# Minibinder variants against a Nocardia DUF4254 domain-containing protein

Target sequence: MNYPGNDRTIPGKDLLLAAFRGFPHDDHPMLEAAGELAQLHLARERTPAAESAKIDRRRIQLVRTIDRWVTLATPVPEAAAPEHAETVGRMVDRLAGMTAQAFAALAHAPEPVFYDAWVQIEEMADGYQDLIDDLRIGIRRLPDDPYDSW

Starting binder sequence: MSEAERKENDKRFQFYLRLLIIFVETFSANEKSGNKEGAEFYKNAVQLAVKFLVGVAIDKDAAQEVKKISDDALAGKIDFEEYKRRIEKFS

Structure prediction before any mutation:
Amino acid sequence: MNYPGNDRTIPGKDLLLAAFRGFPHDDHPMLEAAGELAQLHLARERTPAAESAKIDRRRIQLVRTIDRWVTLATPVPEAAAPEHAETVGRMVDRLAGMTAQAFAALAHAPEPVFYDAWVQIEEMADGYQDLIDDLRIGIRRLPDDPYDSW
Amino acid sequence: MSEAERKENDKRFQFYLRLLIIFVETFSANEKSGNKEGAEFYKNAVQLAVKFLVGVAIDKDAAQEVKKISDDALAGKIDFEEYKRRIEKFS
């Protein structure tokens, strides 16, 4: 085959977290979606709850974009593979929200609050990494679409 | 200090070293791109992480050296690659 080998693997936690911070990255659908999710969460914090529907619709679109890409990028799971509690796109969205909240709220937080927030981000990122490692070899499966069926 | 407390403080010290590398890298990137708001935000994040690192440090001389290196990076006296090289010595 004359194409380069498939270099579009699911990005690891460090690349994902860097995308939330706006670091330059190779063109990758998940990293582009992650960066936009981070910006949407920052905007959401400055938006009244009654006016966040457009932001939330865009977040849902990005979650679905991630999930469709992950499905195409991973093997069919083994028949006995246990089901994870949420999709990769949902985990990325939640992690983007935790990171945005940590940056927006924590500049003046007490040390235990600051430490705990960043530890929780690290633990969620570790869970993300474990999930994508398992998906790559087909030993875990993902649940159905976390939003209403279309 | 109990052995458990010493281990917890060492764990927090190492965690803050990792955060400092991330925050100074992001500060430097925002400085280079002319993003003054981002640079100011990450400058404040660095200063807060240094404050917390000093507060948990068992080795107070090491903590003061980390503070000095971080202050130098924020003042533009050293670049990020030199900052990282110096900070990793405390890992």
């Amino acid at each position: 085959m004359n194409y380069p080998g498939n270099d579009r693997t699911i990005p690891g936690k460090d690349l994902l977290l860097a995308a939330f911070r706006g670091f330059p990255h190779d063109d990758h659908p998940m990293l582009e979606a992650a960066g936009e999710l981070a910006q949407l969460h920052l905007a959401r914090e400055r938006t009244p709850a009654a006016e966040s529907a457009k932001i939330d619709r865009r977040r849902i679109q990005l979650v679905r974009t991630i999930d469709r890409w992950v499905t195409l990028a991973t093997p069919v799971p083994e028949a006995a593979a246990p089901e994870h509690a949420e999709t990769v796109g949902r985990m990325v969205d939640r992690l983007a929200g935790m990171t945005a909240q940590a940056f927006a709220a924590l500049a003046h937080a007490p040390e235990p609050v600051f430490y705990d927030a960043w530890v929780q981000i690290e633990e969620m990122a570790d869970g993300y990494q474990d999930l994508i490692d398992d998906l790559r070899i087909g030993i875990r499966r993902l649940p159905d679409d976390p939003y209403d069926s279309w | 200090m109990s052995e458990a407390e010493r281990k917890e403080n060492d764990k927090r010290f190492q965690f803050y070293l990792r955060l400092l590398i991330i925050f100074v890298e992001t500060f430097s990137a925002n400085e280079k791109s002319g993003n003054k708001e981002g640079a100011e935000f990450y400058k404040n994040a660095v200063q807060l992480a240094v404050k917390f690192l000093v507060g948990v440090a068992i080795d107070k001389d090491a903590a003061q050296e980390v503070k000095k290196i971080s202050d130098d990076a924020l003042a533009g006296k050293i670049d990020f690659e030199e900052y990282k090289r110096r900070i990793e010595k405390f890992s």

The 91-residue binder meets the Nocardia DUF4254 protein with helices 1 and 2. The site combines aromatic target residues (F103, F114, Y115 and W118 in helices, F23 in a loop) with charged ones (R21, E111 and E122). All structures and binding effects here are computed estimates, not measurements. Each variant is made from, and compared with, the incumbent, the best design so far.

## 1. T26S

Q: What does T26S in helix 1 do?

A: It scores level with the starting design, which stays the incumbent. Dropping the methyl group trades contact with target F23 for a hydrogen bond to target R21.

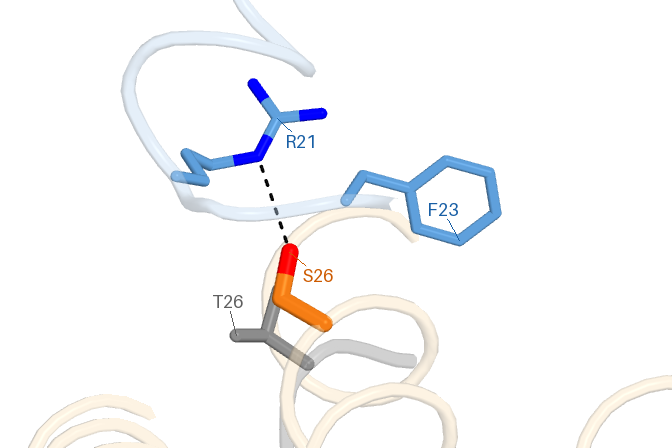
T26S near target R21 and F23, with the old side chain gray, the new one orange and target residues blue. In every panel, a dashed line is a polar contact in that particular model; the text goes by what most predictions agree on, which may be fewer bonds.

## 2. R12M

Q: How does R12M in helix 1 fare?

A: Predicted affinity decreases sharply. Methionine still touches target Y115 but cannot form arginine's salt bridge to target E111, and binder Y16 no longer rests against that glutamate. The charge pair probably anchors this end of the helix.

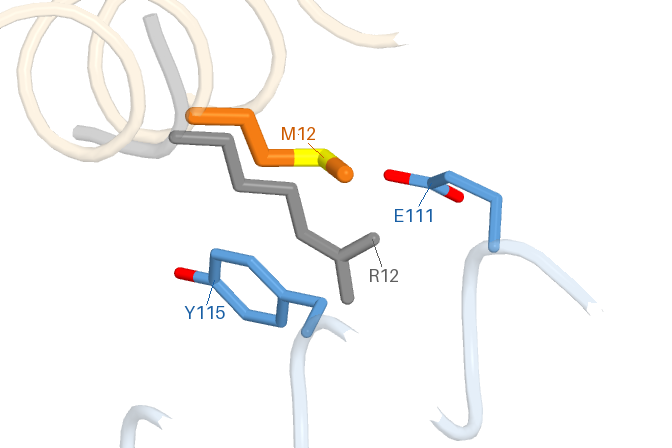
R12M beside target E111 and Y115.

## 3. F15S+L19H

Q: What follows from F15S+L19H, a turn apart in helix 1?

A: The variant scores far below the incumbent. Binder F15 covers target Y115, W118, V119 and E122, whereas serine reaches only Y115. Histidine keeps leucine's contact with target W118 and hydrogen-bonds to E122, but loses F114. Reduced hydrophobic cover is the likely cost, though neither mutation is tested alone.

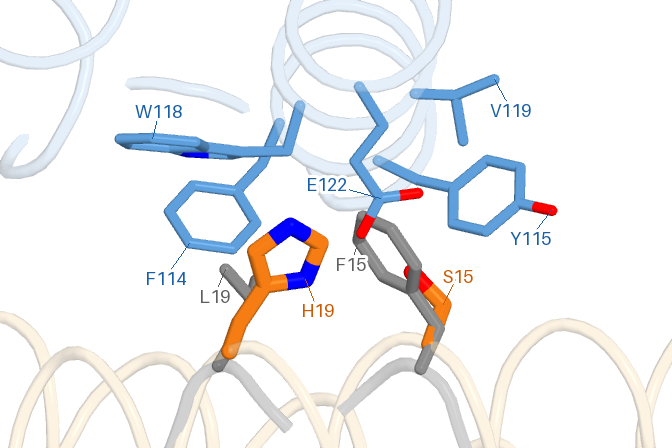
F15S+L19H with target F114, Y115, W118, V119 and E122.

## 4. F15Y+L19Y+E25I

Q: And F15Y+L19Y+E25I on the same helix?

A: It is predicted to destabilize the complex greatly, and the binder cannot be placed reliably. In the incumbent, F15 and L19 lie against target W118 and its neighbours, and E25 against target F23. Added hydroxyls and bulk may suit the aromatic patch poorly, but there are no dependable new contacts to confirm this.

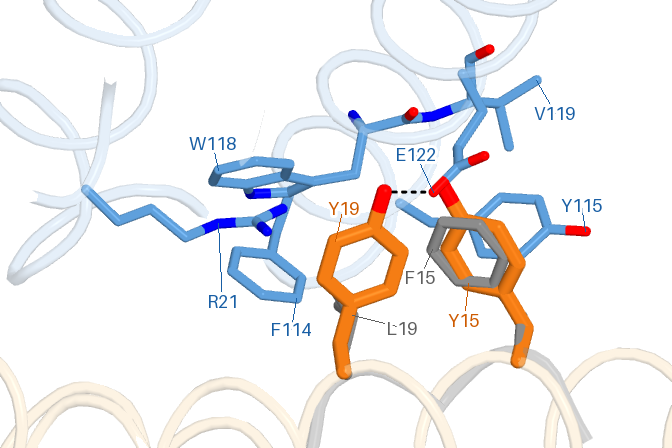
F15Y+L19Y with target R21, F114, Y115, W118, V119 and E122.

## 5. R18E+F23Y+S33V

Q: Where does R18E+F23Y+S33V, all in helix 1, rank?

A: It comes out ahead in the prediction and becomes the incumbent. Binder position 18 loses its salt bridge to target E122, Y23 keeps target F103, and binder positions 19 and 23 both lose target W118. Neither serine nor valine at 33 makes lasting contact. These changes do not explain the gain.

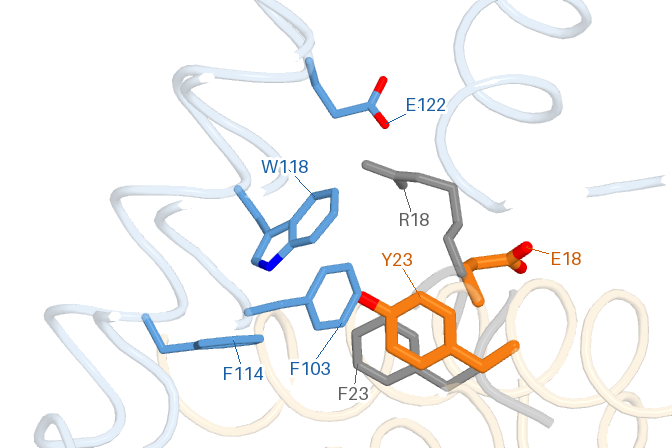
F23Y+R18E with target F103, F114, W118 and E122.

## 6. I22D

Q: What happens when I22D adds an acid to helix 1?

A: Predicted affinity increases greatly, and the mutation is carried forward. Isoleucine merely leans on target R21, while aspartate keeps that contact and adds a salt bridge. Binder F15 also gains target F114, L19 regains W118 and Y23 reaches R21, although binder L48 loses F114. Both charge complementarity and closer seating of helix 1 may contribute.

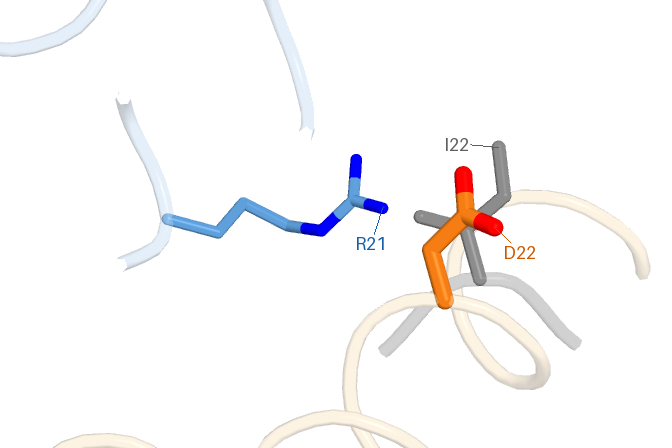
I22D beside target R21.

## 7. D22W+F52Y

Q: How does D22W+F52Y, with a mutation in each helix, compare?

A: It falls far behind in the prediction. Tryptophan spreads over target L17, R21 and W118 but forfeits the salt bridge, while binder F15 loses target F114 and Y23 loses R21. Tyrosine at 52 hydrogen-bonds to the target A109 backbone but gives up L106 and P110. Bulk at 22 may unsettle helix 1, although either mutation could be responsible.

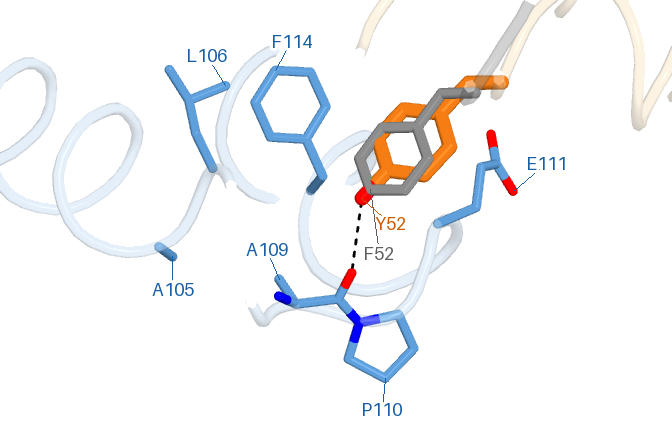
F52Y among target A105, L106, A109, P110, E111 and F114.

## 8. F15R+D22W+Y42W

Q: What is the effect of F15R+D22W+Y42W?

A: It is predicted to impair binding severely, and no trustworthy arrangement of the complex emerges. The mutations replace the ring against target F114, Y115 and W118, the acid paired with target R21, and the helix 2 tyrosine that hydrogen-bonds to R21's backbone. Their separate effects are unknown.

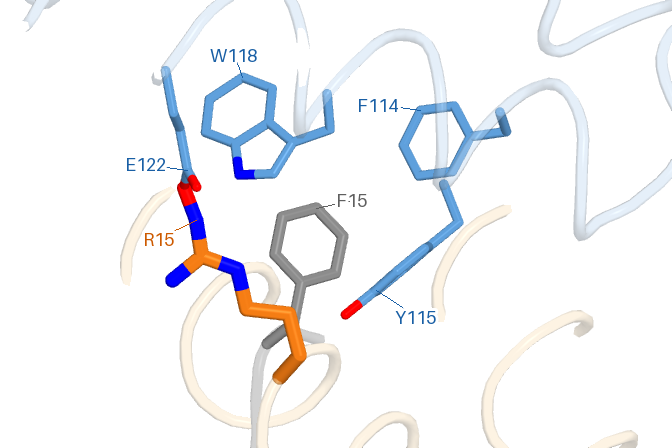
F15R with target F114, Y115, W118 and E122.

## 9. E8K+L19F+Y23F

Q: How does helix 1 respond to E8K+L19F+Y23F?

A: The variant scores below the incumbent. Binder position 8 loses a glancing contact with target Y115, position 19 still meets F114 and W118, and position 23 adds W118 to R21 and F103. The contacts offer no clear cause; the charge reversal, extra bulk or missing hydroxyl could each matter.

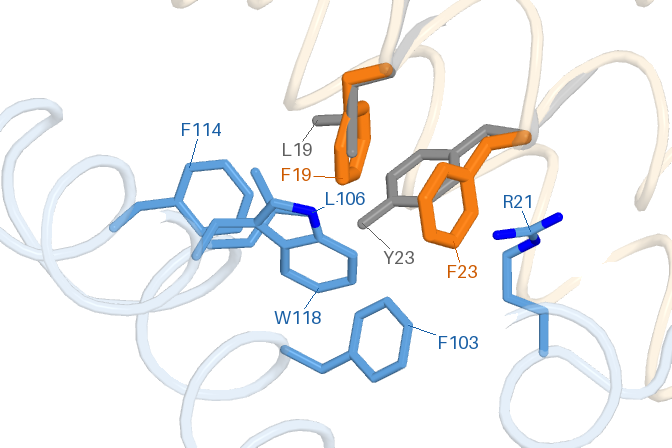
Y23F+L19F with target R21, F103, L106, F114 and W118.

## 10. R12F+Y16H+F52A

Q: What about R12F+Y16H+F52A, around target E111?

A: Predicted affinity decreases steeply, leaving the binder's position uncertain. In the incumbent, target E111 receives a salt bridge from R12, a hydrogen bond from Y16 and cover from F52. Disrupting that cluster plausibly explains the result, in keeping with R12M.

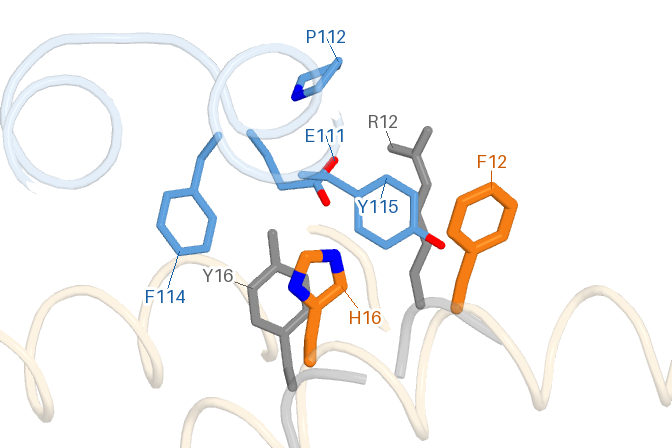
R12F+Y16H, overlaid on the incumbent's pose, with target E111, P112, F114 and Y115.

## 11. Y42F

Q: What comes of removing a hydroxyl from helix 2 with Y42F?

A: Predicted binding is essentially unchanged, and the incumbent stays. The ring still contacts target R21 and F103. The hydrogen bond to R21's backbone disappears, as does binder Y23's contact with R21, so both appear dispensable.

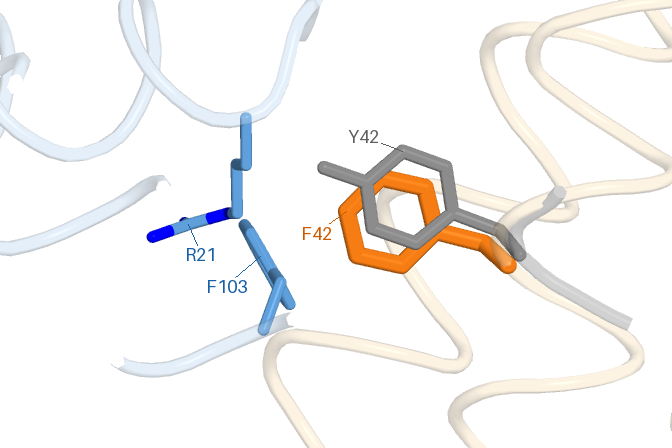
Y42F beside target R21 and F103.

## 12. F41M

Q: How does the neighbouring F41M score?

A: About even with the incumbent, so it is not kept. Methionine takes over the contact with target F103, which binder A45 now also touches. A flexible hydrophobic chain seems to serve as well as a ring.

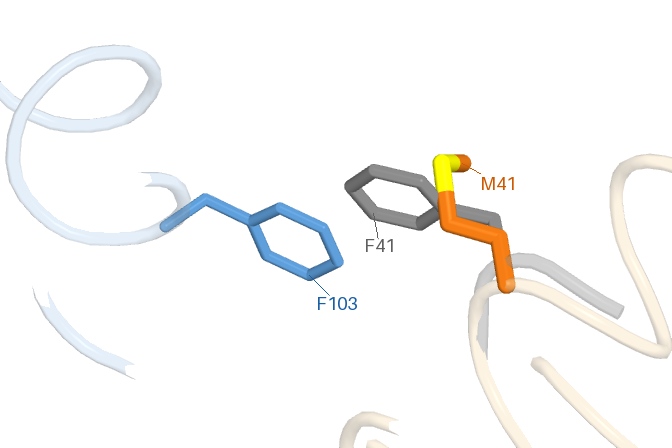
F41M beside target F103.

## 13. Y42F+L48A

Q: What does Y42F+L48A do in helix 2?

A: The prediction is a near tie, and the incumbent remains. The hydrogen bond from binder position 42 and Y23's contact with target R21 vanish again. Alanine keeps target L106 but loses A107. Binder T26 and V33 gain target F23 and P24 respectively, perhaps compensating.

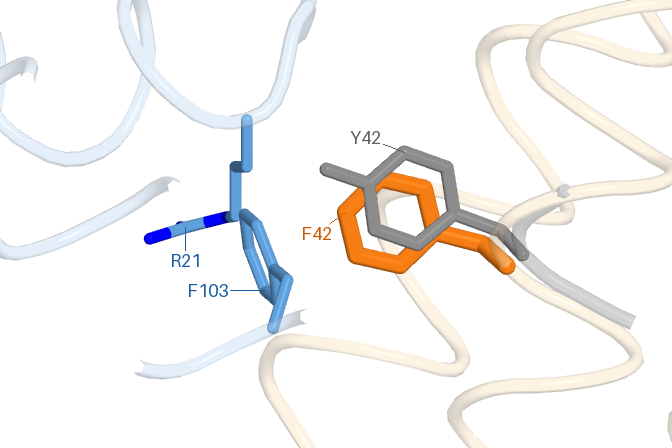
Y42F with target R21 and F103.

## 14. E18R+Y42M

Q: Where does E18R+Y42M land?

A: It is predicted to improve binding and becomes the incumbent. The restored R18 has no persistent target partner. Methionine contacts target R21 and F103 without tyrosine's hydrogen bond, and binder D22 loses its salt bridge. Meanwhile, binder T26 meets target F23, V33 meets P24, and N30 hydrogen-bonds to the G22 backbone. Closer engagement of this target loop may explain the gain, which cannot be assigned to either mutation alone.

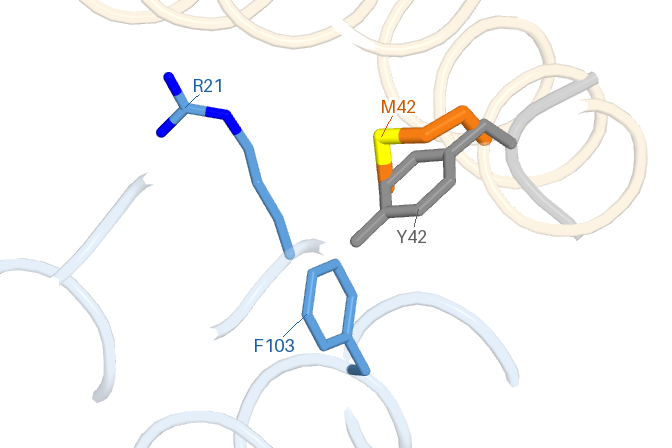
Y42M beside target R21 and F103.

## 15. N30L+F52R

Q: What results from N30L+F52R?

A: Predicted affinity holds about steady, and neither mutation is kept. Leucine retains target P24 but loses the hydrogen bond to G22. Arginine gives up phenylalanine's contact with target F114 while hydrogen-bonding to the backbone of A105, L106, A109 and P110. Binder M42 also loses target F103. The gains and losses may cancel.

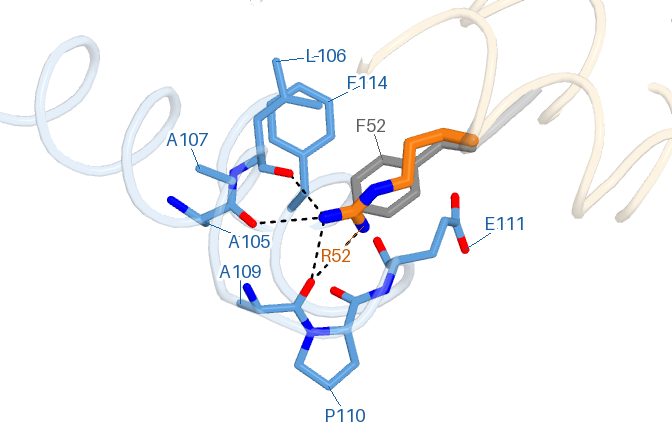
F52R among target A105, L106, A107, A109, P110, E111 and F114.

## The overall best design

Variant 14 scores far above the start, with a confidently predicted interface. Its net mutations are I22D+F23Y+S33V+Y42M.

Final binder sequence: MSEAERKENDKRFQFYLRLLIDYVETFSANEKVGNKEGAEFMKNAVQLAVKFLVGVAIDKDAAQEVKKISDDALAGKIDFEEYKRRIEKFS

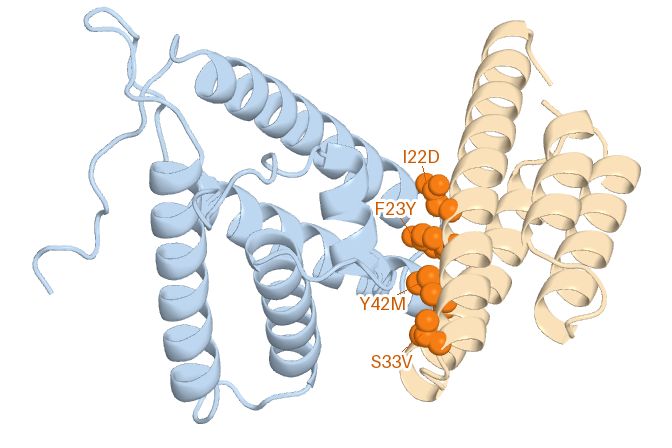
The final complex, with the target pale blue, the binder pale orange and side chains that differ from the start as orange spheres.

## What this target wants from a binder

The predictions favor complementary charges flanking a hydrophobic centre. The clearest evidence supports binder R12 opposite target E111 and D22 beside target R21, although the final design keeps the latter contact without a salt bridge. Between them, aromatic F15 and aliphatic L19 cover target F114 and W118, while Y16 hydrogen-bonds to E111; support for these comes only from combined mutations.

Farther along, the favored design sets binder Y23 and M42 against target R21 and F103, with the compact T26, N30 and V33 along the target's G22–P24 loop. Helix 2 looks more tolerant, accepting methionine at 41, phenylalanine at 42 and, in combinations, alanine at 48 or arginine at 52.

The predictions argue against removing the positive charge at binder position 12. More tentatively, they disfavor polar or larger replacements at 15 and 19, and tryptophan at 22.